Interviewer: The target is the GAT domain of human GGA3: DEEKSKLLAKLLKSKNPDDLQEANKLIKSMVKEDEARIQKVTKRLHTLEEVNNNVRLLSEMLLHYSQEDSSDGDRELMKELFDQCENKRRTLFKLASETEDNDNSLGDILQASDNLSRVINSYKTIIE

The starting antibody Fv is: VH: QVQLQESGPGLVKPSETLSLTCTVSGFPASRGIWHWVRQAPGKGLEWLGVILPGALTEYNTPFTSRLTISVDTSKNQFSLKLSSVTAADTAVYYCAREKRSALSHWGQGTLVTVSS VL: EIVLTQSPDFQSVTPKEKVTITCRASQSIGDDLHWYQQKPDQSPKLLIKHASELVSGIPSRFSGSGSGTDFTLTINSLEAEDAATYYCQQYYSGLWTFGQGTKLEIK

In silico complex, binder last:
Amino acid sequence: DEEKSKLLAKLLKSKNPDDLQEANKLIKSMVKEDEARIQKVTKRLHTLEEVNNNVRLLSEMLLHYSQEDSSDGDRELMKELFDQCENKRRTLFKLASETEDNDNSLGDILQASDNLSRVINSYKTIIE
Amino acid sequence: QVQLQESGPGLVKPSETLSLTCTVSGFPASRGIWHWVRQAPGKGLEWLGVILPGALTEYNTPFTSRLTISVDTSKNQFSLKLSSVTAADTAVYYCAREKRSALSHWGQGTLVTVSS
Amino acid sequence: EIVLTQSPDFQSVTPKEKVTITCRASQSIGDDLHWYQQKPDQSPKLLIKHASELVSGIPSRFSGSGSGTDFTLTINSLEAEDAATYYCQQYYSGLWTFGQGTKLEIK
Repeated sequence: DEEKSKLLAKLLKSKNPDDLQEANKLIKSMVKEDEARIQKVTKRLHTLEEVNNNVRLLSEMLLHYSQEDSSDGDRELMKELFDQCENKRRTLFKLASETEDNDNSLGDILQASDNLSRVINSYKTIIE
Repeated sequence: QVQLQESGPGLVKPSETLSLTCTVSGFPASRGIWHWVRQAPGKGLEWLGVILPGALTEYNTPFTSRLTISVDTSKNQFSLKLSSVTAADTAVYYCAREKRSALSHWGQGTLVTVSS
Repeated sequence: EIVLTQSPDFQSVTPKEKVTITCRASQSIGDDLHWYQQKPDQSPKLLIKHASELVSGIPSRFSGSGSGTDFTLTINSLEAEDAATYYCQQYYSGLWTFGQGTKLEIK
């Protein structure tokens, strides 16, 4: 943030102890804001990775599914993956809900939502 | 300045499909989270469902077999179809935009009457 | 499914008095509780989001409080224009639900 950086530079050049105390408060605030922003981005990336991995795994198992050749263990794993995908629907709605109108990451969230919707529908068509 | 406007037939026969469209102004439909809510005469608000563009939907439990919500990004619209309607589906239908789990923008509402 | 129960269903109130409306969730919902005002023949209008955050443009006489299961909407000095039906709404546990509504009328 350019304005905060300019203010900090001005306060740090001052010999007034009150200005130096304000500089310290500003630094702490800037660090806290950066930590919160990094945590938000990291959580979003982790969530999208989990969704995409679940979609990839379930899609792969559905592609190779055969009612005659697939084991009961395969069916149980697909059901578990499907349940995880169903749970991720709420997660994606909440993630999109928290994204600002001008945030470039919305596209990634919308792509994950499309992928998730497609694999859920495929499971229902093929297995149920 | 997001604006929402419902449109569609005000009268639908029993057993037929109720079909409504919400036209979005001032914001791309492709980037929003869109809801339908209804209110039977003299009754409270009833949430119907939500769509995230990319076809991910959630529907209120009583409507899961009858309700379809879709988005047409080329027309900047989203739509509701409710099949097999009865008199119990007579209501004012609202479209709405979600921000942070709250419905921040609402259409003016359109009355749909289900009658022979 | 989370059920939101409002109290009272109806209240006849005098201008300038303090009015309190409650909303109780059947399960804890953190602060994901929002309040709407609906005047006759109008669309609902968002008043309070996330339990206590006043929406821009809403008069300061409105306030919200609570977390978990018990939530309150307060109108500190009722104006005649506040006669309306008030709804709470949540989206914590996957599905959207509204309370049954609280109708305020002016004596």

Designer: All structures and outcomes here are computed predictions, untested by experiment.

Interviewer: Numbering each chain sequentially, what happens to binding with heavy-chain R31Y/L56H?

Designer: It probably deteriorates sharply, so the start remains the working design. Heavy-chain R31 hydrogen-bonds to the target backbone at D101 and D103, while heavy-chain L56 nestles against target R89, L92 and F93. The variant cannot be placed reliably, and neither replacement can be blamed alone.

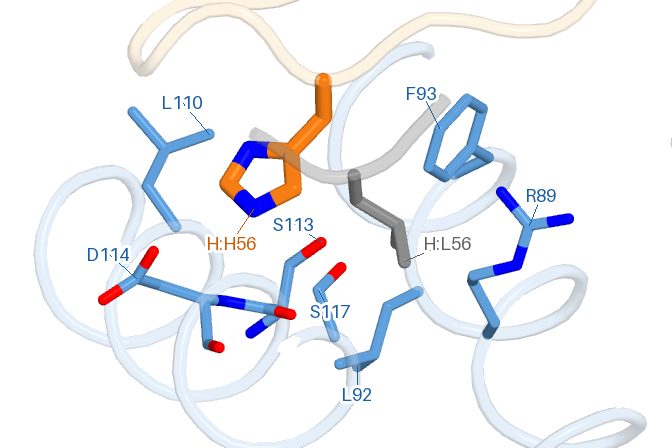
Heavy-chain L56H near target R89, L92 and F93, with the old side chain gray, the new orange and target residues blue. These views use one predicted model apiece and draw its polar contacts as dashes; the description keeps to bonds found in a majority of the models.

Interviewer: Would I regret ordering heavy-chain A55S/E58D/K99R?

Designer: No, predicted binding improves slightly, making this the working design. The serine keeps a backbone hydrogen bond to target S117. The shorter aspartate still touches target F93 but loses the salt bridge to R89. The arginine pairs with target E100 as well as D101, which may compensate, though no replacement is isolated.

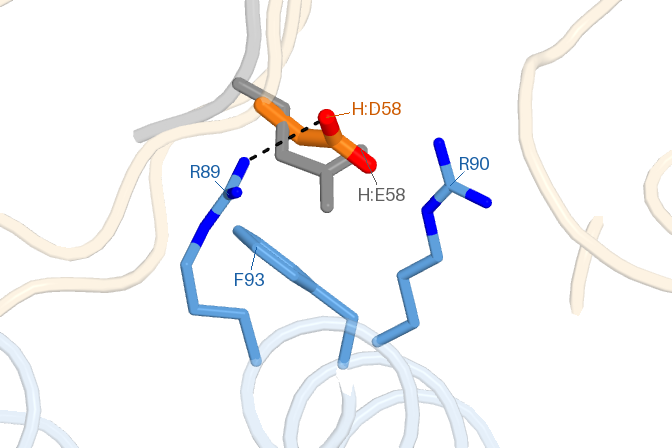
Heavy-chain E58D beside target R89, R90 and F93.

Interviewer: Is heavy-chain R99H worth pursuing?

Designer: Not for binding, which is predicted to stay level, so arginine stays. Histidine gives up the salt bridges to target E100 and D101 and only grazes that loop. Heavy-chain R31 gains one with target D103, perhaps offsetting the loss.

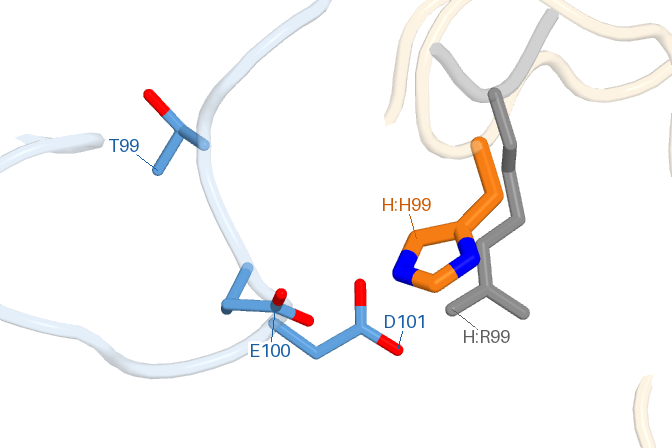
Heavy-chain R99H beside target T99, E100 and D101.

Interviewer: What happens with heavy-chain S55A/D58E/R100G?

Designer: Binding probably stays level, and the working design stands. Glutamate regains the salt bridge to target R89, and alanine keeps the backbone bond to target S117. Glycine preserves the backbone pairing with target S97, but heavy-chain E98 and S101 lose their bonds to that serine. Gains and losses may cancel.

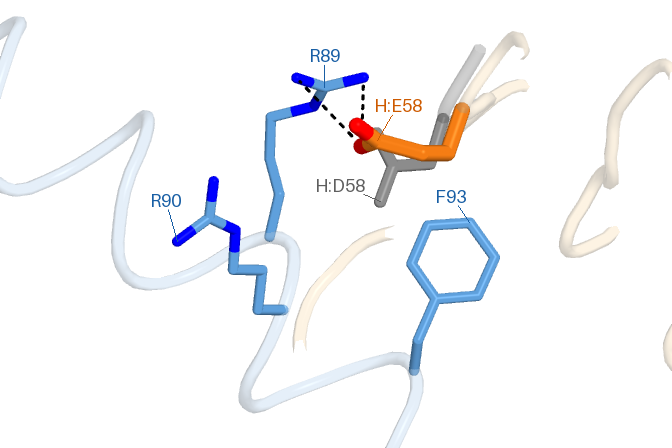
Heavy-chain D58E beside target R89, R90 and F93.

Interviewer: Would I regret ordering heavy-chain L52I/R97E?

Designer: Probably; predicted binding gets far worse, so both are dropped. Isoleucine loses leucine's contact with target L110. Glutamate removes the salt bridge to target D101, and heavy-chain F27 and R31 also let go of that residue. Repulsion from the acidic loop is plausible, but either replacement could contribute.

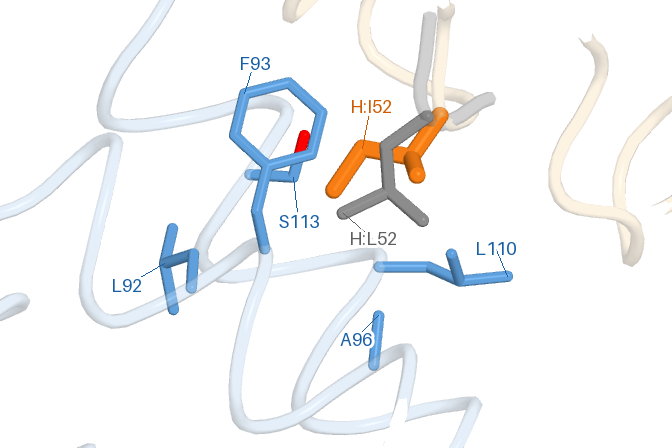
Heavy-chain L52I among target F93, A96, L110 and S113.

Interviewer: Is heavy-chain S55A/E98D/R100H worth pursuing?

Designer: Not for binding; the prediction is about the same, so nothing carries forward. Aspartate and histidine preserve the hydrogen bonds to target S97. Alanine loses the bond to target S117, while light-chain D32 gains a salt bridge with target K94.

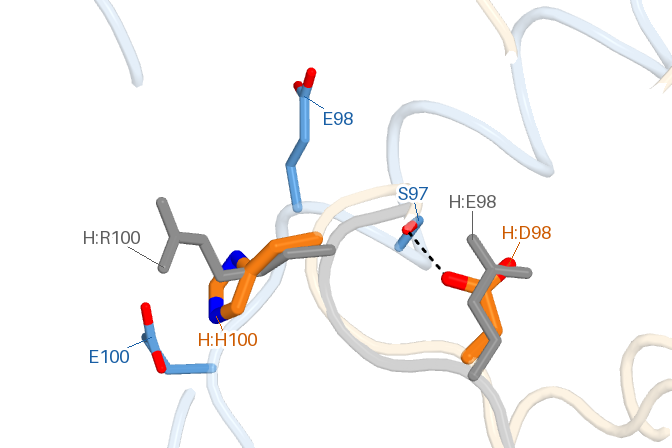
Heavy-chain R100H and E98D beside target S97, E98 and E100.

Interviewer: What does heavy-chain G54N do to binding?

Designer: Probably little, so glycine stays. Where glycine hardly reaches the target, asparagine hydrogen-bonds to target S113, D114 and the L110 backbone. However, heavy-chain F27, R31 and I33 lose some packing. New polar bonds may also barely repay the cost of displacing water.

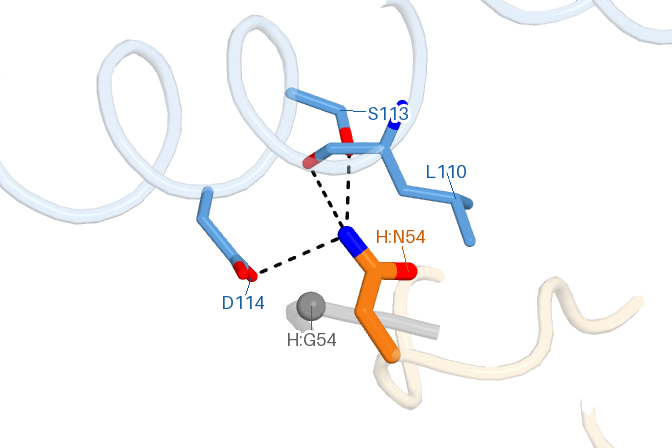
Heavy-chain G54N beside target L110, S113 and D114.

Interviewer: Is heavy-chain R100I something I'd regret ordering?

Designer: Probably; modelled binding is slightly worse, and it is set aside. Isoleucine keeps the backbone pairing with target S97 and rests against target E98, but other hydrogen bonds to S97 disappear. Branching close to the backbone may disturb this binder loop.

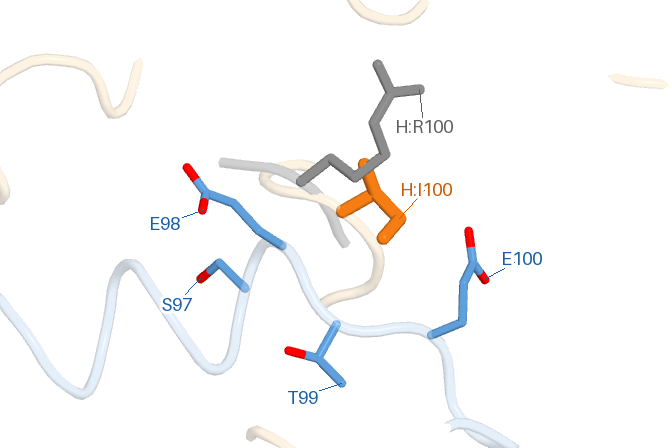
Heavy-chain R100I beside target S97, E98, T99 and E100.

Interviewer: Is heavy-chain R100Y worth pursuing?

Designer: Yes, it is predicted to bind better and becomes the working design. Tyrosine retains arginine's backbone bonds to target S97, lies against target E98 and hydrogen-bonds to target E100. A flat ring with a polar tip seems to add contact without the disruption seen with isoleucine.

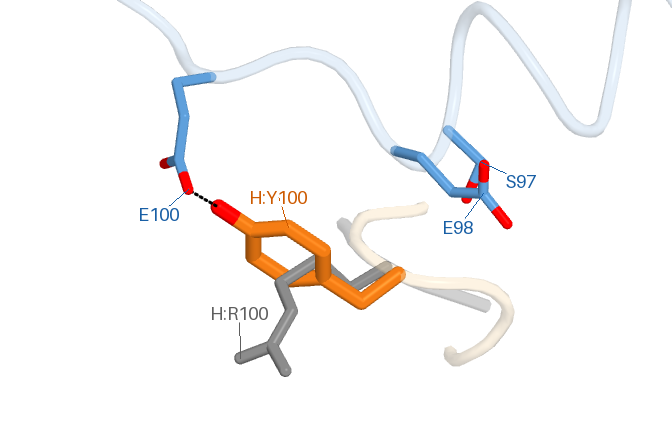
Heavy-chain R100Y beside target S97, E98 and E100.

Interviewer: What happens with heavy-chain S30W/R99H?

Designer: Binding probably deteriorates greatly, so neither is kept. Tryptophan presses on target L110, which serine only brushes, but neighboring heavy-chain R31 loses contacts with target D103 and L106. Histidine trades arginine's salt bridges for a hydrogen bond and packing with target D101. Since R99H alone is neutral in an earlier background, tryptophan's bulk is the likelier cause, though unproven.

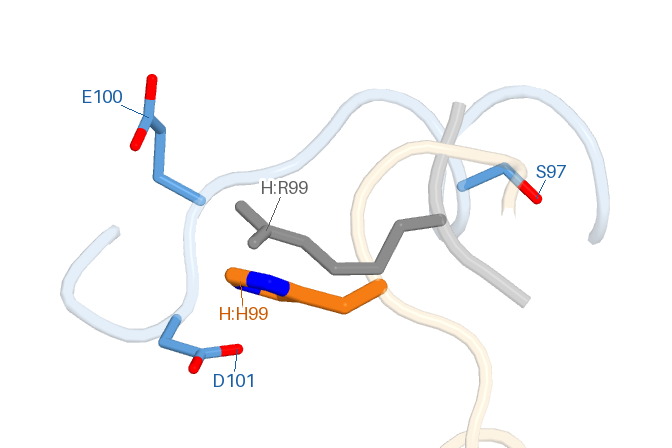
Heavy-chain R99H beside target S97, E100 and D101.

Interviewer: Would I regret ordering light-chain G94S?

Designer: Not really; expected binding is unchanged, and glycine remains. Both residues merely skim target R90, suggesting a peripheral position. Light-chain Y92 gains a backbone bond to that arginine, while heavy-chain R99 and Y100 lose their links to target E100.

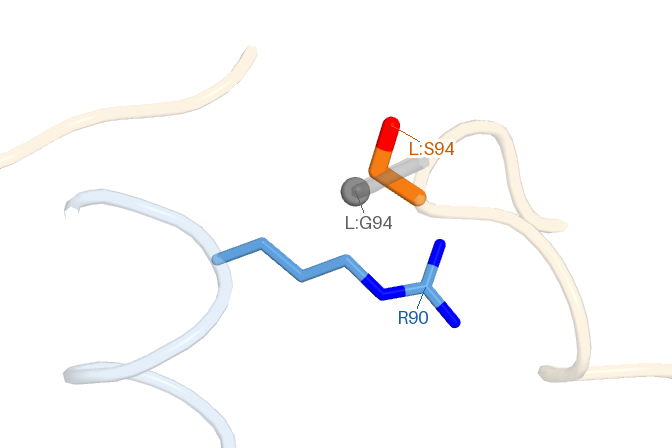
Light-chain G94S beside target R90.

Interviewer: Is heavy-chain I33V/P53G worth pursuing?

Designer: Yes, computed binding is slightly better, and this becomes the working design. Valine covers target F93, A96 and S97 as isoleucine does, and glycine, like proline, makes little contact. Heavy-chain R31 and L56 gain packing against target L110 and L116 respectively, although R31 loses its bonds to the target backbone. Removing the rigid proline may let the loop settle.

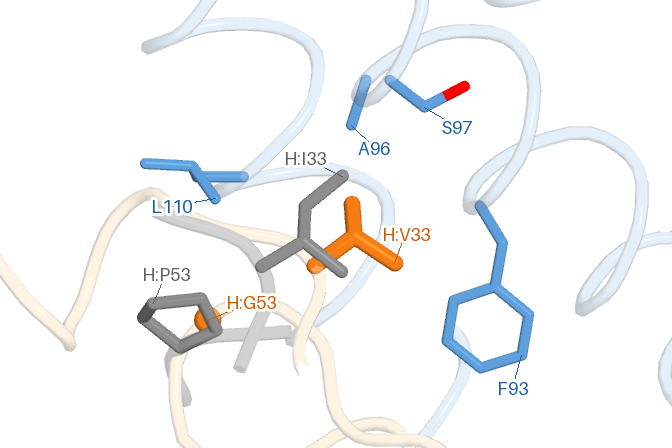
Heavy-chain I33V and P53G near target F93, A96, S97 and L110.

Interviewer: What happens when heavy-chain V33I restores the isoleucine?

Designer: Binding probably stays level, so valine remains. Isoleucine touches target A96 and S97 but here misses F93. Either side chain appears acceptable, which points to P53G as the source of the preceding small gain.

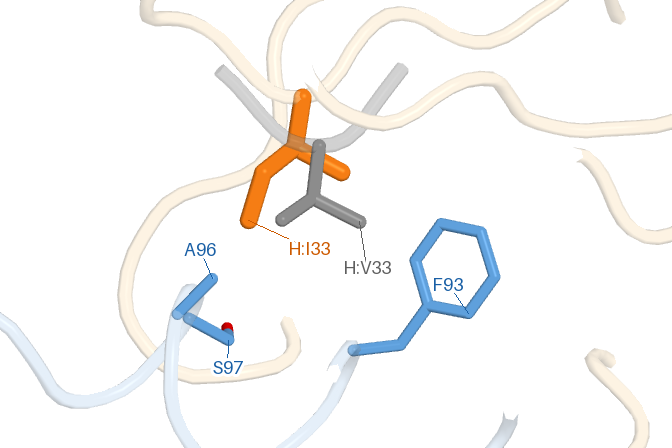
Heavy-chain V33I beside target F93, A96 and S97.

Interviewer: Would I regret ordering heavy-chain L52W/L56Q/R99Y?

Designer: Probably; predicted binding is far worse, and the variant is discarded. The antibody sits differently. Both leucines normally cover target L92, F93 and S113, whereas tryptophan meets target R89, R90 and F93, and glutamine finds no lasting contact. Tyrosine leans on target E98, losing arginine's bonds to the target backbone. Bulk and polarity may spoil the hydrophobic fit, but the effects cannot be separated.

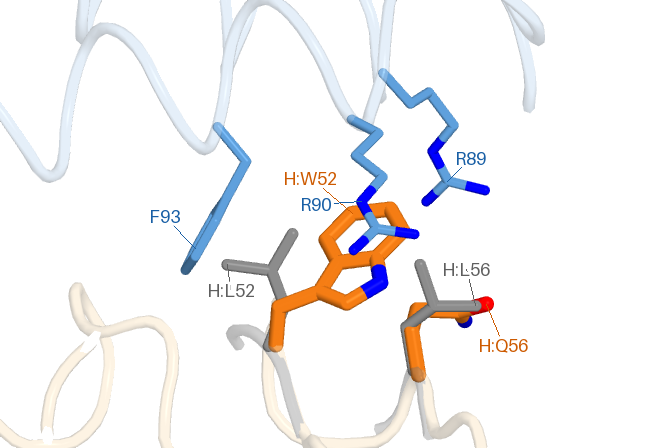
Heavy-chain L52W and L56Q near target R89, R90 and F93, with the old binder laid onto the new pose.

Interviewer: Which design comes out best overall?

Designer: The one carrying heavy-chain I33V/P53G/A55S/E58D/K99R/R100Y, with a confidently modelled interface and far better predicted binding than the start: VH: QVQLQESGPGLVKPSETLSLTCTVSGFPASRGVWHWVRQAPGKGLEWLGVILGGSLTDYNTPFTSRLTISVDTSKNQFSLKLSSVTAADTAVYYCARERYSALSHWGQGTLVTVSS VL: EIVLTQSPDFQSVTPKEKVTITCRASQSIGDDLHWYQQKPDQSPKLLIKHASELVSGIPSRFSGSGSGTDFTLTINSLEAEDAATYYCQQYYSGLWTFGQGTKLEIK

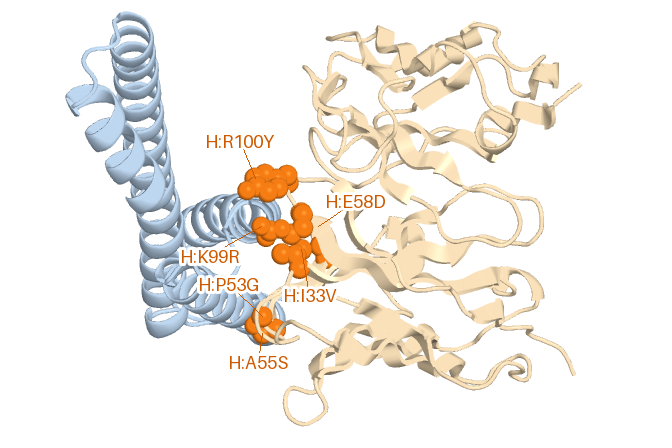
The final complex, target pale blue and binder pale orange, with side chains that differ from the start as orange spheres.

Interviewer: What does this target want from a binder?

Designer: The predictions favor modestly sized hydrophobic side chains on the target's helical face around F93: heavy-chain V50, L52 and L56, with valine or isoleucine at 33. Nearby, they lean toward glycine at heavy-chain 53 and accept either acidic residue at 58, which in the final design pairs with target R89.

At the target's acidic loop, they favor heavy-chain R97 opposite target D101, and heavy-chain Y100 holding target S97 through its backbone while reaching target E98 and E100. Heavy-chain 99 tolerates arginine or histidine.

They mildly disfavor isoleucine at heavy-chain 100. Judging only from combined replacements, they also warn against bulky aromatics at heavy-chain 30, 31 or 52, polar residues at 56, and reversing the charge at 97.